# Binder recognition of a NIPSNAP protein from Aquiluna

How can a small helical protein grip a surface that is at once aromatic, charged and, in places, nearly bare of side chains? This site on a NIPSNAP domain-containing protein from Aquiluna poses that problem across helices, strands and loops, and the candidate is a 94-residue minibinder. All structures and changes in binding here are computed, not measured.

Target sequence: MRTFQLRRYDIAEGKMPEFTAWLDQTLIPVRKQFGFQIEFRLIETKANRFIWCVSLPGDEAEFLKVQDAYAASAERAAAFESFPECIESSEIGFVEALDLSK

Starting binder: MSRRKRRRVRRLIKKLIRLLERLIEKFKESGGSEENIESLEEALEILEYGKEDYESVEEAAEYIREVARNYEGPENRYLAKIIRTFEKILKLLR

Predicted starting complex, target first:
Amino acid sequence: MRTFQLRRYDIAEGKMPEFTAWLDQTLIPVRKQFGFQIEFRLIETKANRFIWCVSLPGDEAEFLKVQDAYAASAERAAAFESFPECIESSEIGFVEALDLSK
Amino acid sequence: MSRRKRRRVRRLIKKLIRLLERLIEKFKESGGSEENIESLEEALEILEYGKEDYESVEEAAEYIREVARNYEGPENRYLAKIIRTFEKILKLLR
């Protein structure tokens, strides 16, 4: 069983290249150190919105334990020192993955 | 709980209060989320006026964890420090 979290960000105009470079180079490696799997990353071009999904083994309670450890970590804090300050709004939620093999 | 442990808990709670006050100031200055500011203020109120026991401190900590789960920005370093300080207090109170 895996728990999936969808993350949706409205990115400041002109900042998408900086955001994606920072995410790929700086934040995603820290996420992976904590065991997060990156399911996908998408740009919704007309809305200037970044959409991505992360997952962990186990249920939602187990996900939140790892996320709380990650949120308290020096590694995450260090990653955000170079954050381009470009997220204007966000919507984050747990989602259910549907089986596409049907 | 020993007198030395109780003094350590009180010292750490005073530290948390100072850290939370600074973080609230920073969020208000940057136009931070009203929901997040309210959560930080609730945690601060519990620490200022609540019992210094495991249940009260854990309640305050949960408000901070909620902020950390939905906030992504330069103050993550400050949030991480606050969470780690809560964890020290909870360990002493356990």
């Amino acid at each position: 069983m895996r728990t999936f979290q969808l993350r949706r960000y409205d990115i400041a105009e002109g900042k998408m290249p900086e955001f994606t470079a920072w995410l790929d180079q700086t934040l995603i490696p820290v996420r992976k150190q904590f065991g997060f799997q990156i399911e996908f990353r998408l740009i919704e071009t007309k809305a200037n919105r970044f959409i991505w999904c992360v997952s962990l083994p186990g249920d939602e309670a187990e996900f939140l334990k790892v996320q709380d450890a990650y949120a308290a970590s020096a590694e995450r804090a260090a990653a955000f020192e170079s954050f381009p300050e470009c997220i204007e709004s966000s919507e984050i939620g747990f989602v259910e993955a549907l089986d596409l093999s049907k | 709980m020993s007198r030395r442990k109780r003094r350590r808990v009180r010292r750490l709670i005073k530290k948390l209060i100072r850290l939370l006050e600074r973080l609230i100031e920073k969020f208000k200055e940057s136009g931070g989320s009203e929901e997040n500011i309210e959560s930080l203020e609730e945690a601060l109120e519990i620490l200022e006026y609540g019992k210094e026991d495991y249940e009260s401190v854990e309640e305050a900590a949960e408000y901070i964890r909620e902020v950390a789960r939905n906030y992504e920005g330069p103050e993550n370093r400050y949030l991480a420090k606050i969470i780690r300080t809560f964890e020290k207090i909870l360990k002493l109170l356990r």

Each step modifies the running best, initially the starting binder. Residues belong to the binder unless marked as the target's.

Step 1. Glutamate goes in place of Arg10, which has no steady contact from helix 1, and serine in place of Ala80, which rests on target Ala72 from helix 4. The variant is predicted to enhance affinity and becomes the running best. Glu10 stays clear, while Ser80 grazes target Arg76 and Ala77. Glu72 gains a backbone hydrogen bond with target Ser90, and Arg77 bonds to the backbone of target Phe80 and Glu81. Tyr71 releases target Arg76, and Glu72 loses its bond to target Tyr9 and its packing on target Phe80. The interface seems to resettle, but neither replacement can be credited alone.

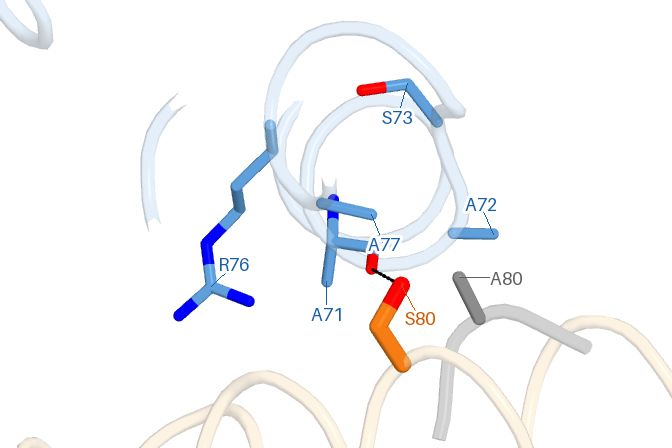
Serine in place of Ala80 near target Ala72, Arg76 and Ala77, with the old side chain gray, the new one orange and target residues blue. Only one of the repeated predictions is pictured each time, with dashes for its possible hydrogen bonds; the discussion ignores those that don't recur across predictions.

Step 2. Isoleucine goes in place of both Glu72 and Pro74. The loop residue Glu72 pairs with target Arg7 and Arg76 and contacts target Tyr9 and Ser90; Pro74, early in helix 4, brushes target Ile87. Benchmarked against the running best, the variant ranks about equally for predicted binding and is set aside. Ile72 lies against target Tyr9, Phe80 and Ile87, and Ile74 against target Phe83 and Glu85. Added nonpolar packing may offset the lost salt bridges and Arg77's lost hydrogen bonds.

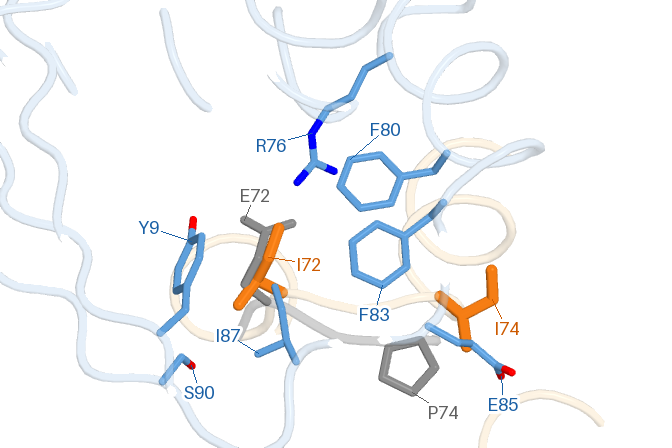
Isoleucine in place of Glu72 and Pro74, with target Tyr9, Phe80, Phe83 and Ile87.

Step 3. Lysine goes in place of Ser30 in helix 1, and isoleucine in place of Thr85 in helix 4; neither original steadily touches the target. The modelled binder plausibly binds better, and both replacements are kept. Neither makes contact, but Ser80 now hydrogen-bonds to target Arg76 and packs against target Ala77, while Arg77 releases the backbone of target Glu81. The benefit is presumably indirect.

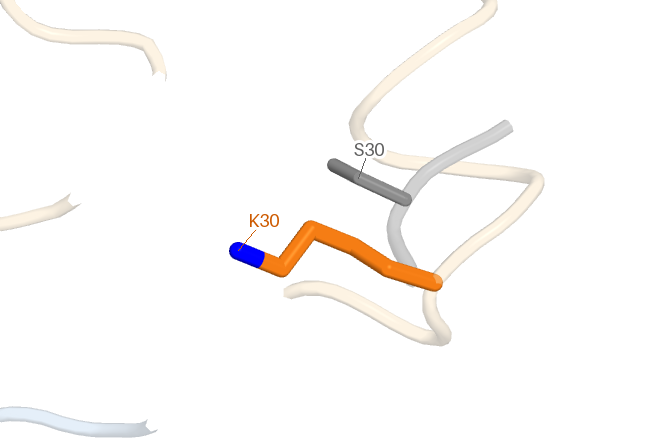
Lysine in place of Ser30, with no target residue near enough to draw.

Step 4. Threonine goes in place of Tyr71, which skims target Ser90 and Ile92, and serine in place of Glu72, which pairs with target Arg7 and contacts target Tyr9, Ile87 and Ser90. The variant is expected to engage the target far less strongly and is dropped. No reliable pose emerges. Serine probably offers too little charge or bulk here, though Thr71 may share responsibility.

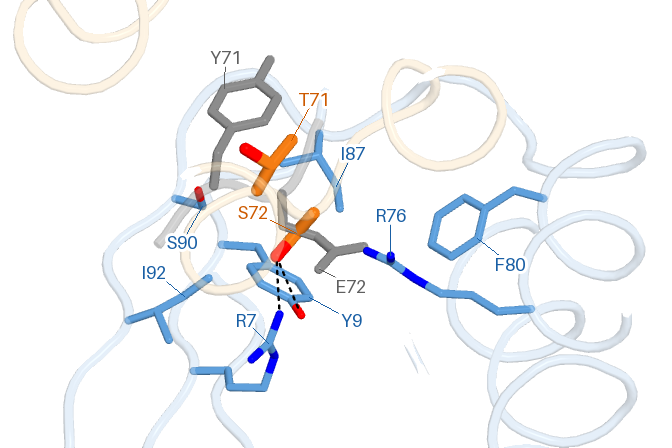
Threonine in place of Tyr71 and serine in place of Glu72, with target Arg7, Tyr9 and Ser90.

Step 5. Tyrosine goes in place of Asn76, which meets target Phe80 from helix 4, and alanine in place of Ser80, the partner of target Arg76 and Ala77. The computed verdict is much weakened binding, so the running best stands. The binder cannot be placed with confidence. Alanine removes a hydrogen-bonding group, but the starting binder docks with it, which suggests crowding by tyrosine.

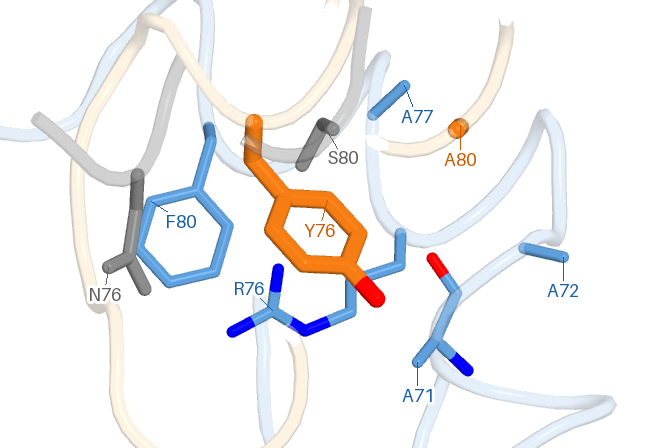
Tyrosine in place of Asn76 and alanine in place of Ser80, with target Arg76, Ala77 and Phe80.

Step 6. Aspartate goes in place of Ala68, a helix 3 residue without steady target contact. This replacement is predicted to enhance affinity and is carried forward. Asp68 forms a salt bridge with target Arg76. The likely explanation is that a carboxylate reaches a positive charge that a methyl group cannot use.

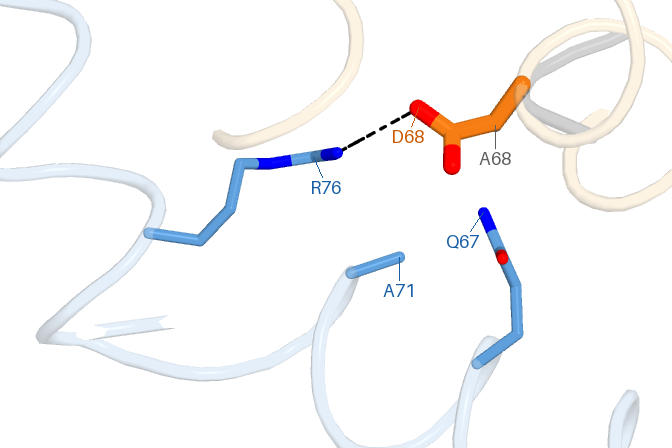
Aspartate in place of Ala68, with target Gln67, Ala71 and Arg76.

Step 7. Glutamine goes in place of Arg65, which leans on target Asp68 from helix 3, and serine in place of Pro74, now resting on target Phe83 and Glu85. Against the running best, the variant ranks far lower for predicted binding and is discarded. Its docking is uncertain. Losing either a positive charge beside an acid or a nonpolar ring beside an aromatic could be responsible.

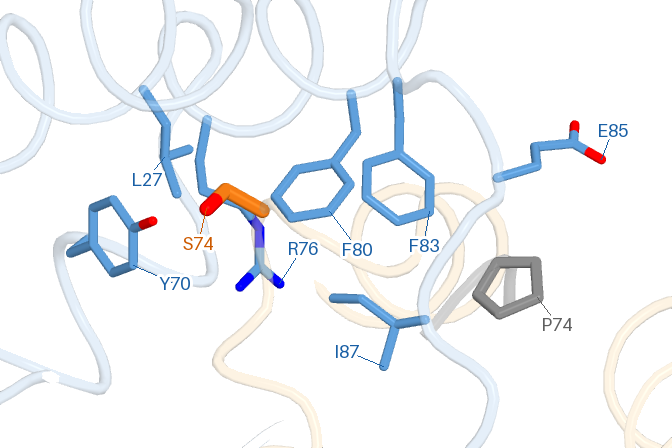
Serine in place of Pro74 near target Phe83 and Glu85, with the variant laid onto the earlier pose.

Step 8. Isoleucine goes in place of Glu72, the partner of target Arg7, and asparagine in place of Arg84, which lies along target Ala72, Ser73 and Ala74 from helix 4 and bonds to that alanine 72 backbone. In the model, the binder plausibly binds much worse, and neither replacement is kept. No dependable pose results. Since Ile72 is tolerated in step 2, albeit in different company, suspicion falls on shortening Arg84.

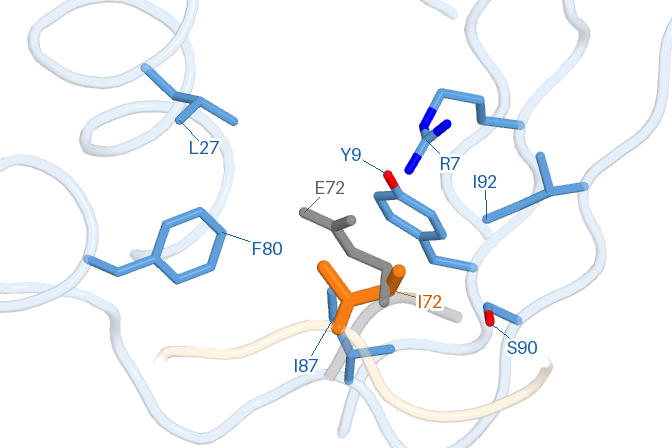
Isoleucine in place of Glu72, with target Arg7, Tyr9, Phe80 and Ile87.

Step 9. Glutamate goes in place of Pro74, against target Phe83 and Glu85, and leucine in place of Ile83, which covers target Ala71 and Ala72 from helix 4. The variant is computed to engage far less strongly and is set aside. Its position is unresolved. A charged group may suit the phenylalanine contact poorly, but this pair does not separate the two effects.

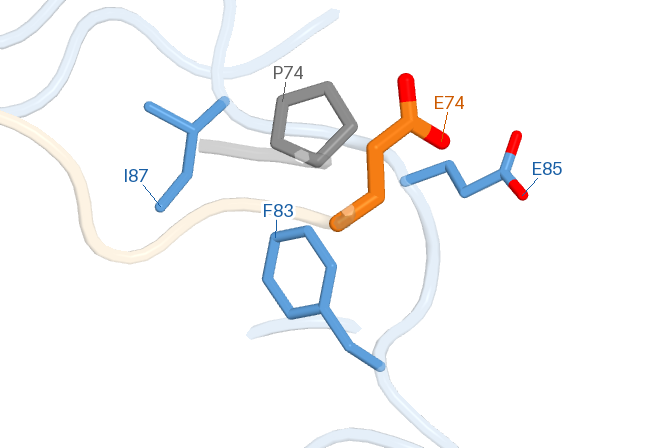
Glutamate in place of Pro74, with target Phe83, Glu85 and Ile87.

Step 10. Tyrosine goes in place of Arg69, which packs against target Leu64 and pairs with target Asp68 from helix 3, and glutamine in place of Pro74, beside target Phe83 and Glu85. Predicted binding is greatly weakened, leaving the running best unchanged. The model settles on no trustworthy arrangement. Tyrosine cannot form the salt bridge and glutamine is more polar than proline; either could matter.

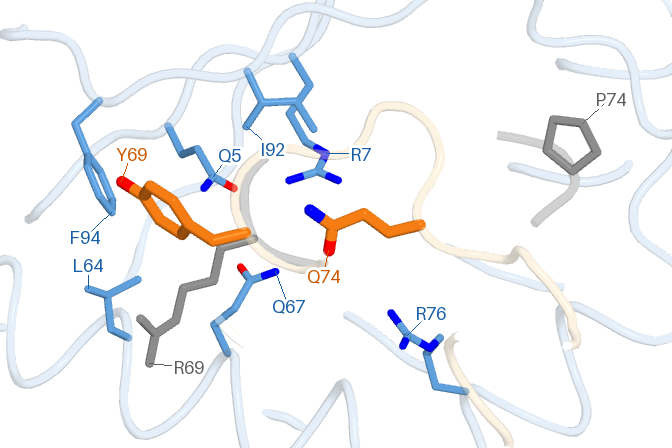
Tyrosine in place of Arg69 and glutamine in place of Pro74, laid onto the earlier pose, with target Leu64, Gln67 and Arg76.

Step 11. Isoleucine goes in place of Glu72, opposite target Arg7, and tryptophan in place of Arg84, along target Ala72 to Ala74. The pair is predicted to lower affinity sharply and is dropped. Ile72 packs as in step 2, whereas Trp84 only grazes target Ala72. Together with step 8, this suggests that arginine's reach and backbone hydrogen bond are hard to replace, though both variants also lack Glu72.

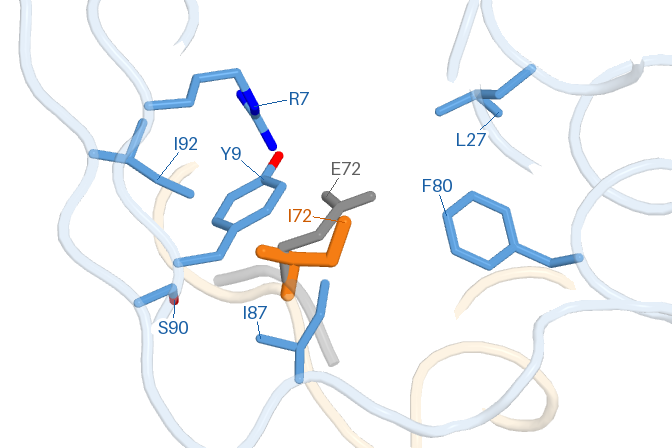
Isoleucine in place of Glu72, among target Arg7, Tyr9, Phe80 and Ile87.

Step 12. Leucine goes in place of Arg65, which lies against target Asp68. Compared with the running best, the variant ranks lower for predicted binding and is not kept. Leu65 retains the contact, so the cost probably comes from removing positive charge near the acid, even without a salt bridge.

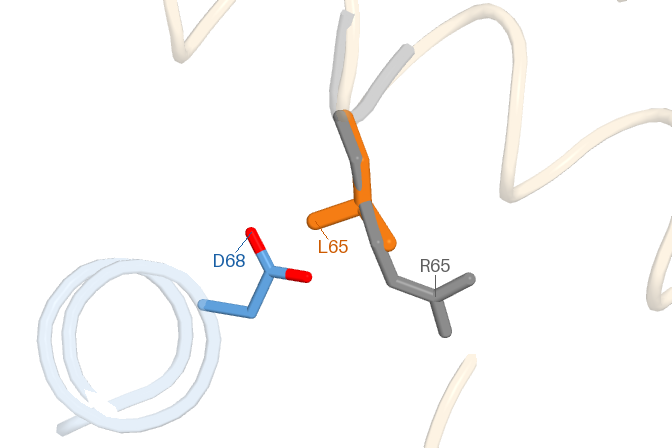
Leucine in place of Arg65, with target Asp68.

Step 13. Alanine goes in place of Asp68, the partner of target Arg76, and lysine in place of Pro74, against target Phe83 and Glu85. The modelled binder plausibly binds far worse and is discarded. Lys74 keeps proline's neighbors, and backbone bonds link Ala68 and Tyr71 to target Arg76, and Arg69 to target Gln67. However, the Asp68 salt bridge, Ser80's contacts and Glu72's bond with target Ser90 disappear, while Glu75 approaches the like-charged target Glu85. These costs apparently dominate.

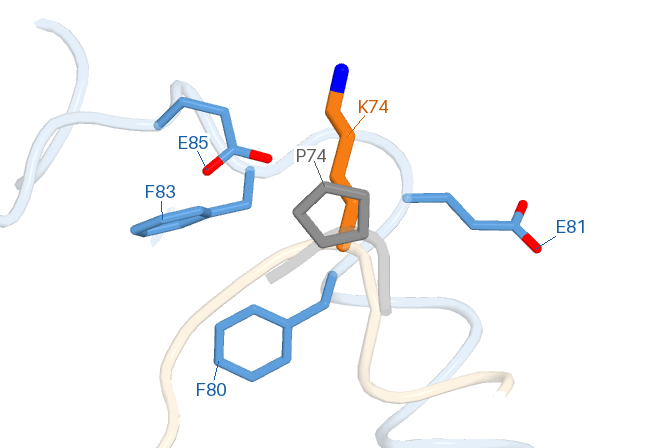
Lysine in place of Pro74 near target Phe83 and Glu85, with the old binder laid onto the new pose.

Step 14. Lysine in place of Pro74, the residue against target Phe83 and Glu85, is now the only replacement. The variant is expected to engage far less strongly and is set aside. No credible pose is found, even with Asp68 present. Every polar or charged replacement here accompanies a large predicted loss, while isoleucine does not, suggesting that nonpolar packing matters more than complementing target Glu85.

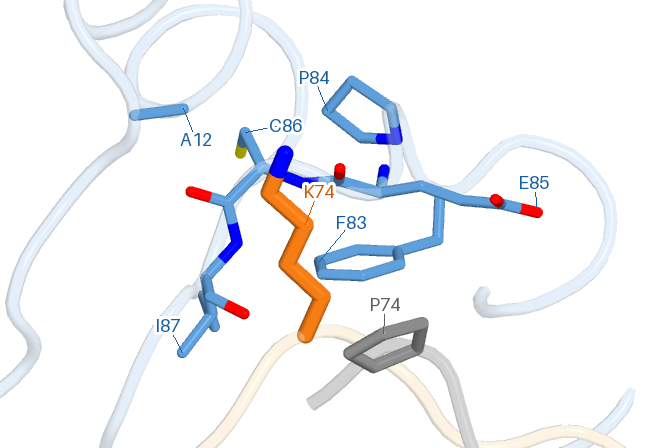
Lysine in place of Pro74 near target Phe83, Glu85 and Ile87, with the variant laid onto the earlier pose.

Step 15. Isoleucine goes in place of Arg77, which packs against target Phe80 from helix 4, and tyrosine in place of Ser80, beside target Arg76 and Ala77. The computed verdict is much weaker binding, and both are dropped. The binding mode is indeterminate. Tyrosine may crowd serine's space, and isoleucine lacks arginine's length and charge.

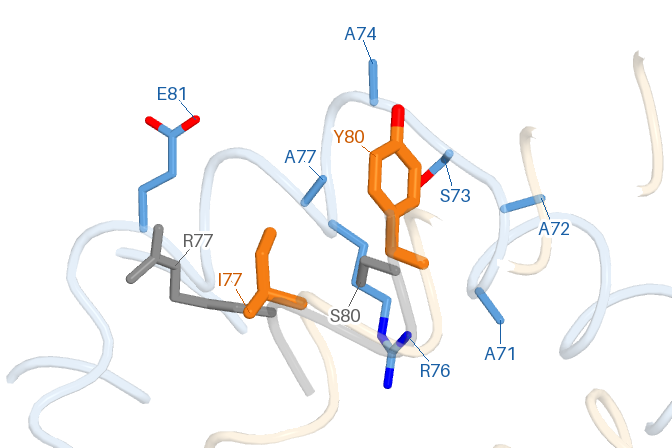
Isoleucine in place of Arg77 and tyrosine in place of Ser80, with target Arg76, Ala77 and Glu81.

Step 16. Leucine goes in place of Ile83, over target Ala71 and Ala72. The replacement is predicted to roughly preserve affinity, and the running best stays. Leu83 covers the same alanines, though Arg84 loses its backbone bond to target Ala72. Either isomer seems adequate, which points to Glu74 as the main liability in step 9.

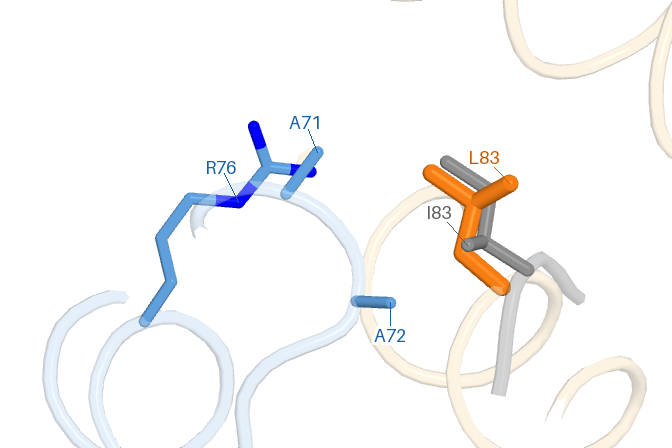
Leucine in place of Ile83, with target Ala71, Ala72 and Arg76.

Step 17. Glutamine goes in place of Arg77, against target Phe80. Measured against the running best in the model, the variant ranks lower for binding and is not kept. Gln77 still touches the ring; Ser80 gains a bond to the backbone of target Ala71, while Ile83 leaves that residue. Positive charge may help near target Phe80 and Glu81, although the contacts do not settle this.

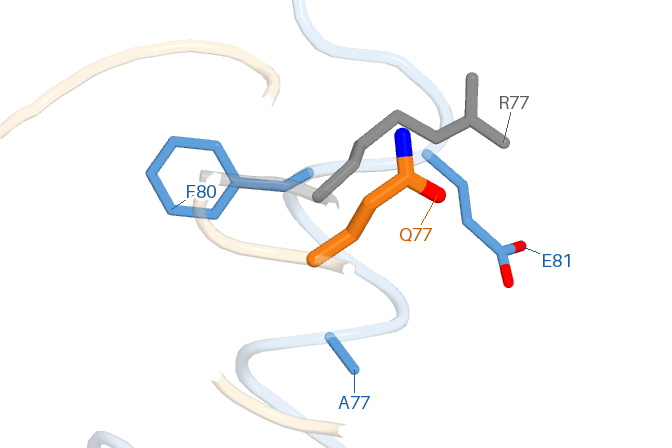
Glutamine in place of Arg77, with target Ala77, Phe80 and Glu81.

Step 18. Serine goes in place of Glu87, which just brushes target Ala72 from helix 4. The modelled binder plausibly binds about the same, so the running best is retained. Ser87 makes equally faint contact, suggesting a peripheral position.

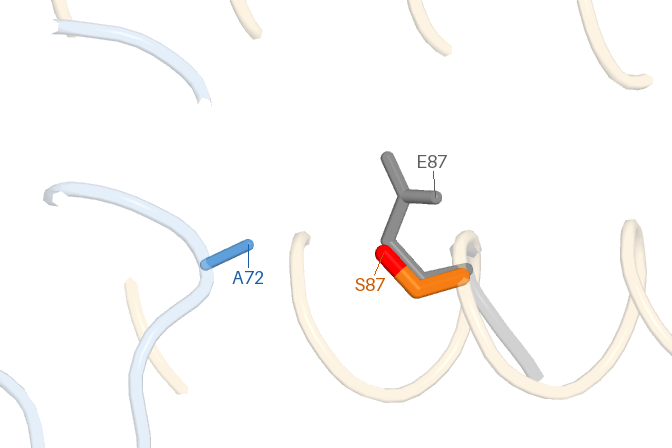
Serine in place of Glu87, with target Ala72.

The best design overall comes from step 6 and carries Glu10, Lys30, Asp68, Ser80 and Ile85. Its interface is confidently modelled, and its predicted binding is far better than the starting binder's.

Final binder: MSRRKRRRVERLIKKLIRLLERLIEKFKEKGGSEENIESLEEALEILEYGKEDYESVEEAAEYIREVDRNYEGPENRYLSKIIRIFEKILKLLR

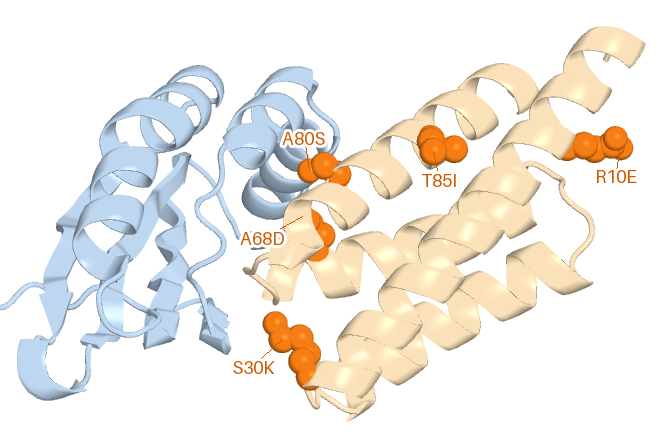
The final complex, with the target pale blue, the binder pale orange and side chains that differ from the start as orange spheres.

The predictions favor charge complementarity along helix 3 and the following loop: Asp68 facing target Arg76, Arg65 and Arg69 facing target Asp68, and Glu72 facing target Arg7. Nonpolar packing may substitute at 72, but brings no net gain as tested. In helix 4, they favor proline or possibly another nonpolar residue at 74 against target Phe83, Asn76 and Arg77 against target Phe80, a small hydrogen-bonding residue at 80, isoleucine or leucine at 83 over the target's alanines, and Arg84 reaching the backbone of target Ala72. The clearest things to avoid are lysine at 74 and loss of arginine at 65 or 77. Paired replacements also caution against other polar residues at 74, bulky aromatics at 76 or 80, shrinking Tyr71 and Glu72, and replacing Arg69 or Arg84.